Antibody variants against a gamma-butyrobetaine hydroxylase-like domain

The target is a gamma-butyrobetaine hydroxylase-like N-terminal domain-containing protein from Fibrobacterota, or possibly one domain of it. Its site spans several strands and neighbouring loops, and the binder is an antibody Fv. All structures and binding changes here come from a computer model, with nothing measured in the lab.

Target sequence: MLQPKKFFRTPDGKLGVEWNDGTRGACSIRDLRCACPCALCVDEHTGVKTLDDSTVSNDIKLVKVQSVGRYAATLSFSDGHSSGIYPYDKLKDLTDLG

Starting binder: VH: QVQLQESGPGLVKPSETLSLTCTVSGFSVSSNELHWVRQAPGKGLEWLGVIFYSGFPVYNTPFTSRLTISVDTSKNQFSLKLSSVTAADTAVYYCAREEDYLIAHWGQGTLVTVSS VL: EIVLTQSPDFQSVTPKEKVTITCRASQDVGEDLHWYQQKPDQSPKLLIKHVSTLESGIPSRFSGSGSGTDFTLTINSLEAEDAATYYCQQNDFIAATFGQGTKLEIK

In silico complex, binder last:
Amino acid sequence: MLQPKKFFRTPDGKLGVEWNDGTRGACSIRDLRCACPCALCVDEHTGVKTLDDSTVSNDIKLVKVQSVGRYAATLSFSDGHSSGIYPYDKLKDLTDLG
Amino acid sequence: QVQLQESGPGLVKPSETLSLTCTVSGFSVSSNELHWVRQAPGKGLEWLGVIFYSGFPVYNTPFTSRLTISVDTSKNQFSLKLSSVTAADTAVYYCAREEDYLIAHWGQGTLVTVSS
Amino acid sequence: EIVLTQSPDFQSVTPKEKVTITCRASQDVGEDLHWYQQKPDQSPKLLIKHVSTLESGIPSRFSGSGSGTDFTLTINSLEAEDAATYYCQQNDFIAATFGQGTKLEIK
């Protein structure tokens, strides 16, 4: 079962994740925010992204990462957005690209 | 040059609201992240919270029900309100400016005593 | 919640000595560990960021080392002006936690 061992900040300001299989990945905070899966950012019925990425500041900061159950984490951002629940398989995919 | 200065009443009665203002110069509150930190007499530093220039605040967990941090861009100030104070809230209160997640520039601090 | 424990709480020191202060984190904080200096009746001053990087204007006699849970602040040749309380600090992204402090006094 894929789970994070730890979350950390990389030297270039990304969210880093060390997974329980010993692999590591990273993703920029802006890319994480732009990939938010919540109902405000993605239409839950169609799956179409409704968030306009141009509204997300390049200076966006990560405030907190908090586990939700065994399969996901909530990410809270400096624009006050914290409604996204990121399944760990989504986080793995996002942090493998960065 | 960056400067921050705390101001407010030095004496507050128990159960009342502690209210402080930080006046800044050399930068704008509307483009900076701004922190409050306190230090009880003879004790260590305790982080209270931050306000992002977007107006979004983040508070240290013990204070989430009592603490409000806000910004007044017209006066280039930000403020702290702490409700329902007790003697345990007696401390020197510092305002500070963040630089890249670091609490880098500090005010002089102001002592607030909670006493009947 | 992360707890930072400094050692010692207090140390009486002689000028020109090498002084070492330790900070232990209750869990792995990576390199998100910083040091502050607070002289008597003054506000804290950022001294070292990210374990080992000196803030601008800080004398080279100060250095930092460590990783994970165990960190050290070193003053290689103590000056009288270094009499102060030293705090380690970590941040879980934005939220900050300080150690209890280590006070240095000149003999």

Numbering runs sequentially along each chain, without an antibody scheme. Binder residues are called heavy or light. Each variant is made from, and compared with, the parent sequence, meaning the best design so far.

Q: What happens with glutamine in place of heavy Tyr101 in CDR-H3, together with tryptophan in place of light Phe93 in CDR-L3?

A: The variant scores far below the parent sequence and is dropped. In the parent, heavy Tyr101 lies against target Arg9 and Lys61, while light Phe93 nestles among the hydrophobic target residues Phe8, Leu15, Leu62 and Val65. The variant cannot be placed reliably on the target. Glutamine removes a ring and tryptophan enlarges one, but their effects cannot be separated.

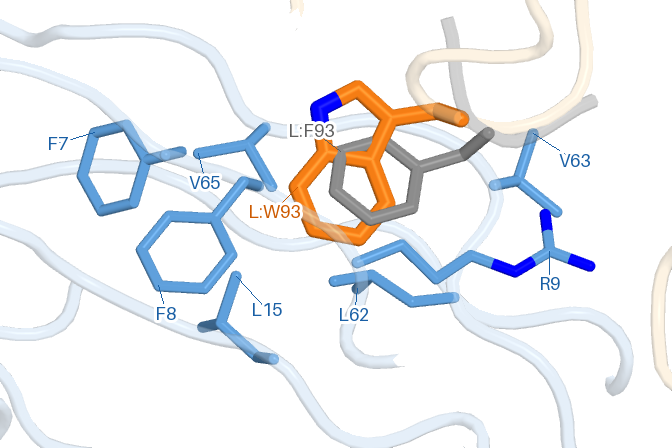
Tryptophan in place of light Phe93 near target Phe8, Leu15, Leu62 and Val65, with the old side chain gray, the new one orange and target residues blue. Dashes in these pictures mark polar contacts in a single prediction; the discussion ignores those that don't recur across predictions.

Q: What about arginine in place of light Phe93, on its own?

A: Predicted affinity falls sharply, so phenylalanine stays. No dependable arrangement emerges, but the hydrophobic patch around target Leu15 and Leu62 probably offers little to compensate for burying a charge.

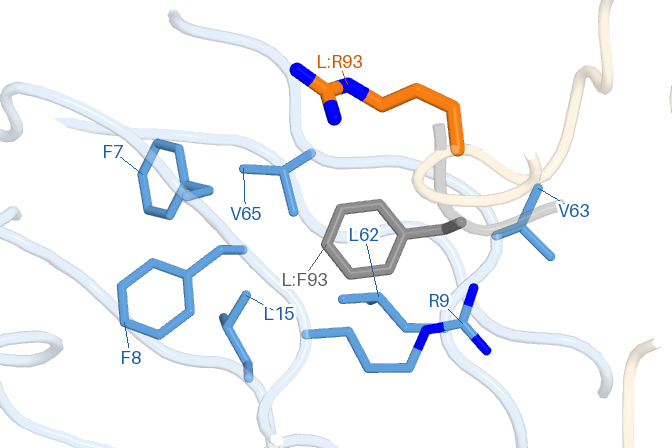
Arginine in place of light Phe93, overlaid on the parent's pose, with target Phe8, Leu15, Leu62 and Val65.

Q: How does isoleucine in place of light Asp28, in CDR-L1, fare?

A: It is predicted to bind more weakly and is not kept. The aspartate only grazes target Lys6, and the variant's placement is uncertain. Opposite charges attract even without close contact, so a neutral isoleucine may give up a useful pull.

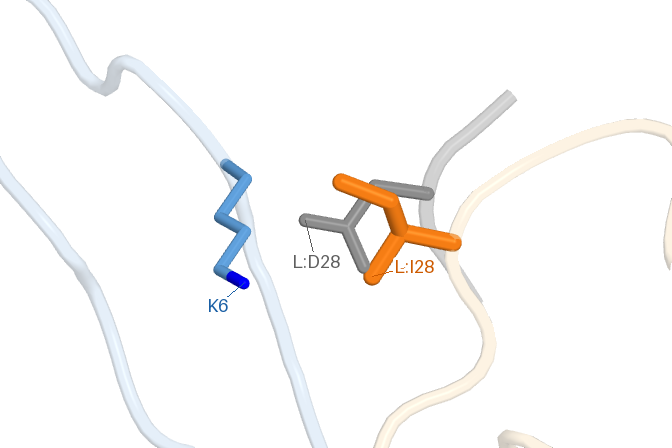
Isoleucine in place of light Asp28, beside target Lys6.

Q: What does tyrosine in place of light Asn91, in CDR-L3, do?

A: The modelled interaction gets much weaker, and the parent sequence stands. The asparagine makes only marginal contact with target Arg9, and the variant has no trustworthy pose. These contacts do not explain so large a loss, though the ring may lack room.

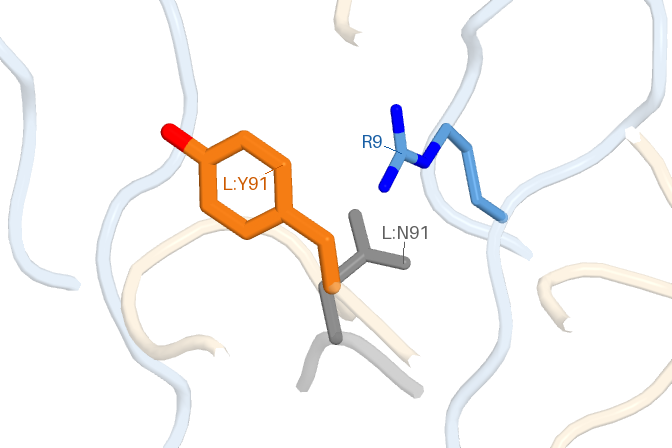
Tyrosine in place of light Asn91, overlaid on the parent's pose, with target Arg9.

Q: And lysine in place of heavy Glu33, in CDR-H1?

A: This scores far below the parent sequence and is set aside. The glutamate forms a salt bridge with target Lys61, whereas the variant finds no convincing fit. Reversing the charge likely turns attraction into repulsion.

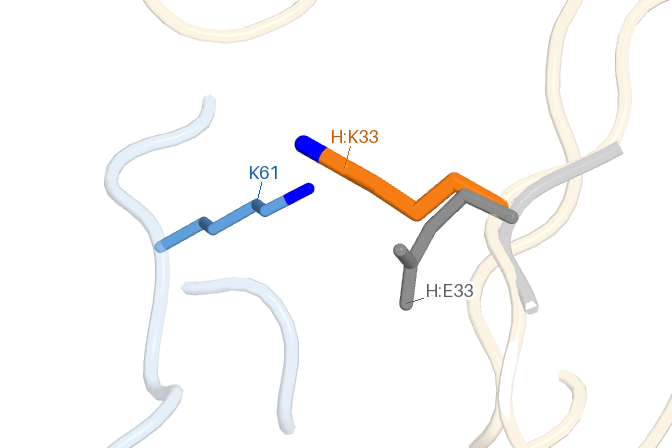
Lysine in place of heavy Glu33, superimposed on the parent's pose, with target Lys61.

Q: What follows from glutamate in place of light Gly30, in CDR-L1?

A: Predicted affinity rises, and this variant becomes the parent sequence. Glycine has no consistent contact with the target, but glutamate forms salt bridges with target Lys6 and Arg24 and rests against Phe8. An acid plausibly suits this spot because it reaches positive charges that glycine cannot. Elsewhere, heavy Tyr101 gains contact with target Gly13, and light Phe93 with target Phe7.

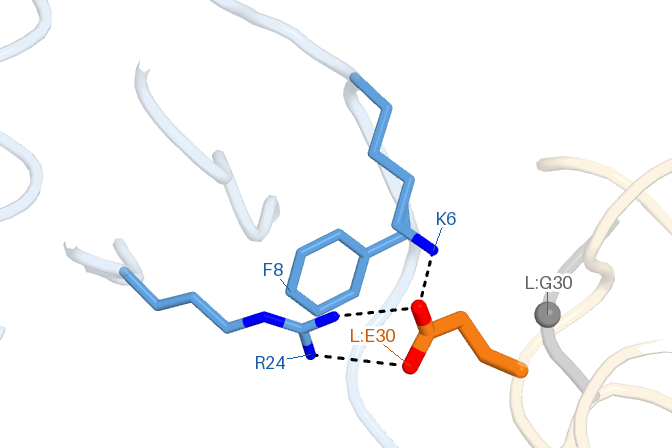
Glutamate in place of light Gly30, with target Lys6, Phe8 and Arg24.

Q: How does tyrosine in place of light Asn91 fare on this new parent sequence?

A: It is again predicted to bind far more weakly, so asparagine remains. In this parent, light Asn91 hydrogen bonds to target Arg9 through both backbone and side chain. The variant cannot be positioned with confidence. Taken together, the tyrosine results suggest that a compact polar residue fits here better than a bulky ring.

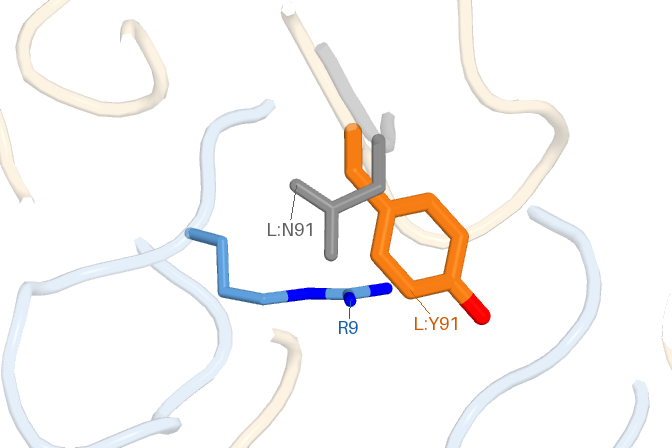
Tyrosine in place of light Asn91, beside target Arg9.

Q: What about arginine in place of heavy Glu33?

A: Predicted affinity falls steeply, and the variant is discarded. The glutamate both lies against target Lys61 and pairs with its charge, while arginine yields no reliable complex. As with lysine, the likely problem is one positive side chain facing another.

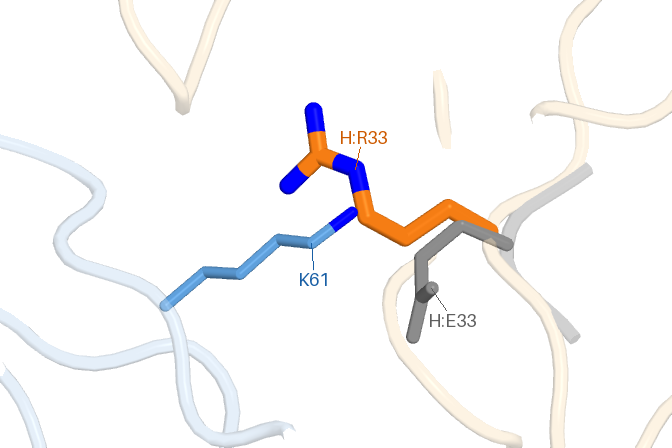
Arginine in place of heavy Glu33, overlaid on the parent's pose, with target Lys61.

Q: What happens with leucine in place of heavy Phe52, in CDR-H2, plus methionine in place of light Phe93?

A: The modelled interaction gets much weaker, and neither replacement is kept. Heavy Leu52 retains target Lys61 and Ser78 but loses Val63. Light Met93 still meets target Phe8, Leu15 and Leu62, and its backbone hydrogen bonds to Arg9, but its packing against Phe7 and Arg9 is gone. Heavy Tyr101 also stops resting on target Arg9. Hydrophobicity may not be enough without the broad face of a ring, although either replacement could be responsible.

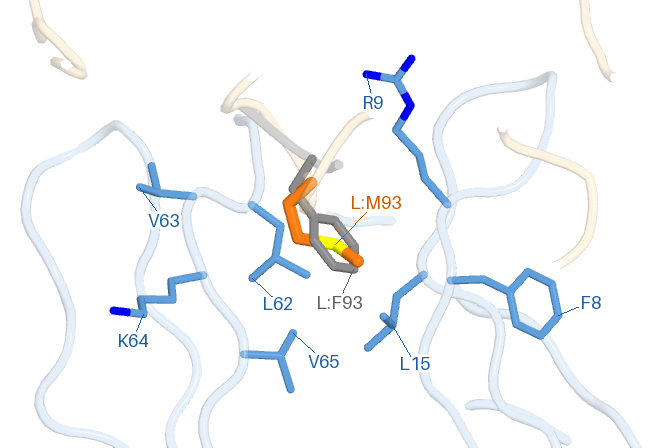
Methionine in place of light Phe93, with target Phe8, Arg9, Leu15 and Leu62.

Q: How does glutamate in place of light Ile94, in CDR-L3, compare?

A: It scores far above the parent sequence and takes over that role. Isoleucine touches target Lys61 and Val63. Glutamate keeps Lys61, gives up Val63 and forms a salt bridge with target Arg9. Heavy Tyr101 also gains a hydrogen bond from its backbone to target Arg9, and both packs against target Asp12 and bonds to its backbone. Heavy Tyr53 loses a hydrogen bond to target Ser57. The gain may reflect the new charge pair, the closer seating of heavy Tyr101, or both.

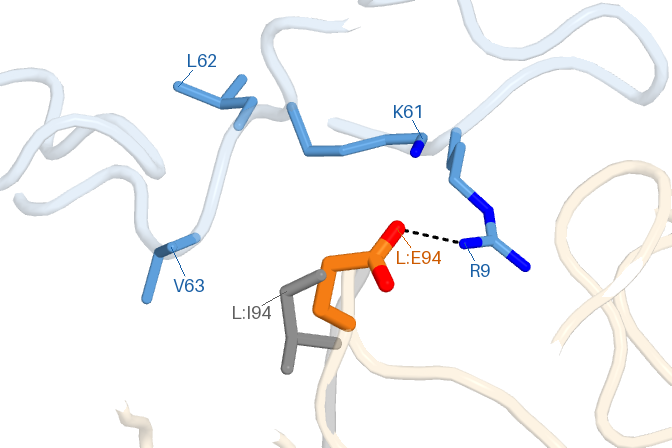
Glutamate in place of light Ile94, with target Arg9, Lys61, Leu62 and Val63.

Q: What does valine in place of heavy Phe56, in CDR-H2, do?

A: Predicted affinity falls, so the parent sequence is unchanged. The ring lies on the target loop at Ser78 and Gly80, while valine merely brushes Ser78, Asp79 and Gly80 and seems too short to cover them. Heavy Tyr101 also loses its hydrogen bond to target Asp12, and light Phe93 its contact with target Val63.

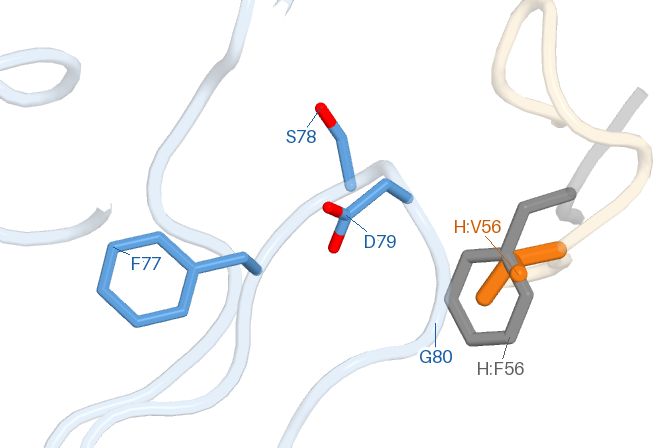
Valine in place of heavy Phe56, with target Phe77, Ser78, Asp79 and Gly80.

Q: What about tyrosine in place of heavy Glu98, in CDR-H3, along with valine in place of light Phe93?

A: This variant is predicted to bind much more weakly and is dropped. In the parent, heavy Glu98 only skims target Lys61, whereas light Phe93 spreads across the hydrophobic patch and bonds through its backbone to target Arg9. The variant's geometry is unresolved. Losing the charge, losing the phenylalanine ring or adding tyrosine's bulk could each contribute.

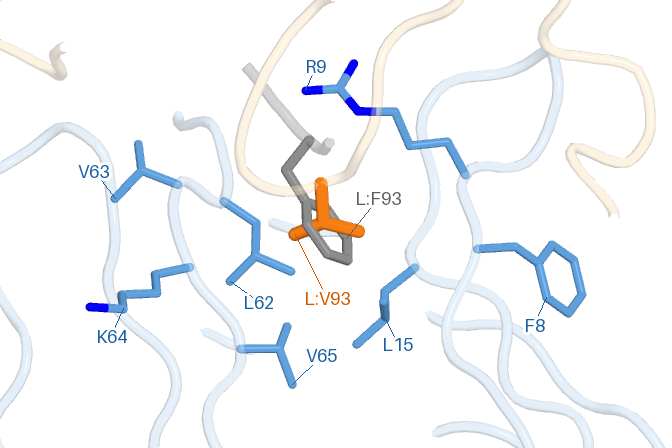
Valine in place of light Phe93, with target Phe8, Arg9, Leu15, Leu62 and Val65.

Q: And aspartate in place of heavy Ser54, in CDR-H2?

A: The modelled interaction gets far weaker, and serine stays. Serine hydrogen bonds to the backbone of target Ser78, but aspartate hardly reaches Ser78 or Asp79. Heavy Tyr101 also loses its bond to the backbone of target Asp12. The acid probably costs a well-placed hydrogen bond while bringing a like charge toward target Asp79.

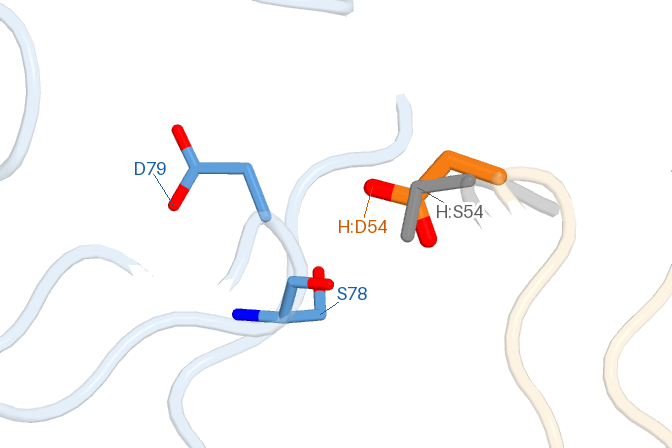
Aspartate in place of heavy Ser54, with target Ser78 and Asp79.

Q: What happens with glutamine in place of heavy Tyr53, in CDR-H2, and valine in place of light Glu94?

A: The variant is predicted to bind more tightly, and both replacements enter the parent sequence. Where heavy Tyr53 touches target Ser57, glutamine lies against target Asp59. Light Val94 trades the salt bridge with target Arg9 and contact with Lys61 for hydrophobic packing on Val63, which light Phe93 no longer touches. Light Asn91 gains a hydrogen bond to target Arg9, perhaps offsetting the lost bridge, and heavy Phe56 gains contact with target Asp79. Neither replacement is tested alone, so neither can take the credit.

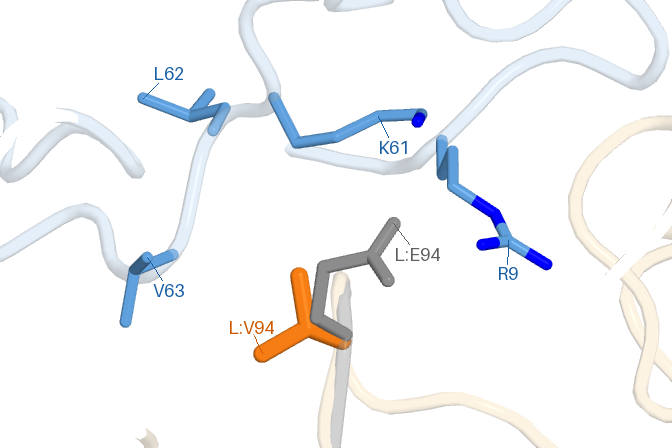
Valine in place of light Glu94, with target Arg9, Lys61, Leu62 and Val63.

Q: How does tyrosine in place of light Asp32, in CDR-L1, fare?

A: It scores far below the parent sequence and is not kept. Aspartate forms a salt bridge with target Arg9. Tyrosine instead leans on Arg9 and hydrogen bonds to the target backbone at Arg9 and Thr10, while the backbones of light Asn91 and Asp92 gain bonds to target Arg9. Heavy Tyr101 now packs against that arginine but loses its hydrogen bond there and its hold on target Asp12. The added contacts apparently cannot repay these losses and the missing charge pair.

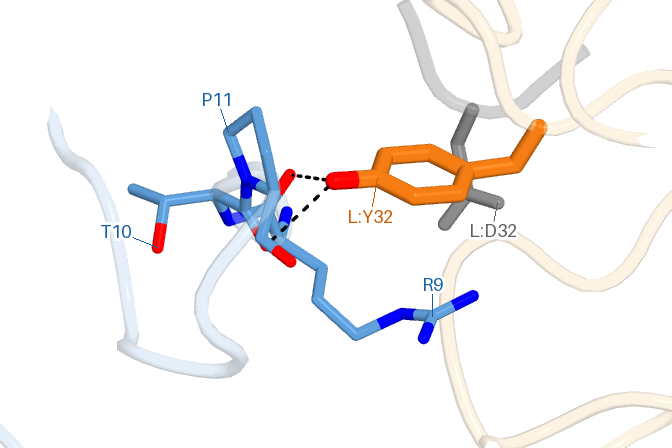
Tyrosine in place of light Asp32, with target Arg9, Thr10 and Pro11.

The best design overall has glutamine in place of heavy Tyr53, glutamate in place of light Gly30 and valine in place of light Ile94. It scores far above the start, and its interface is predicted with confidence.

Final binder: VH: QVQLQESGPGLVKPSETLSLTCTVSGFSVSSNELHWVRQAPGKGLEWLGVIFQSGFPVYNTPFTSRLTISVDTSKNQFSLKLSSVTAADTAVYYCAREEDYLIAHWGQGTLVTVSS VL: EIVLTQSPDFQSVTPKEKVTITCRASQDVEEDLHWYQQKPDQSPKLLIKHVSTLESGIPSRFSGSGSGTDFTLTINSLEAEDAATYYCQQNDFVAATFGQGTKLEIK

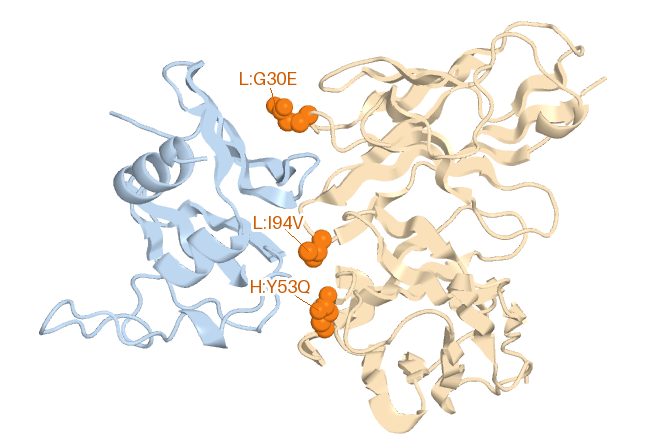
The whole final complex, with the target pale blue, the binder pale orange and side chains that differ from the start as orange spheres.

The predictions favor acids facing this target's positive residues: light Asp28 at target Lys6, light Glu30 at Lys6 and Arg24, light Asp32 at Arg9, and heavy Glu33 and Glu98 at Lys61. They also favor rings, with light Phe93 on the hydrophobic patch, heavy Phe52 and Phe56 around target Ser78, and heavy Tyr101 beside target Asp12. Heavy Phe52, Glu98 and Tyr101 change only in combinations, so their individual importance is less certain. Small hydrogen-bonding residues suit heavy position 54 and light position 91. Light position 94 accepts glutamate, or valine when paired with heavy Gln53.

The same predictions argue against a positive charge at heavy 33 or light 93, an acid at heavy 54, tyrosine at light 32 or 91, isoleucine at light 28, and a short side chain at heavy 56.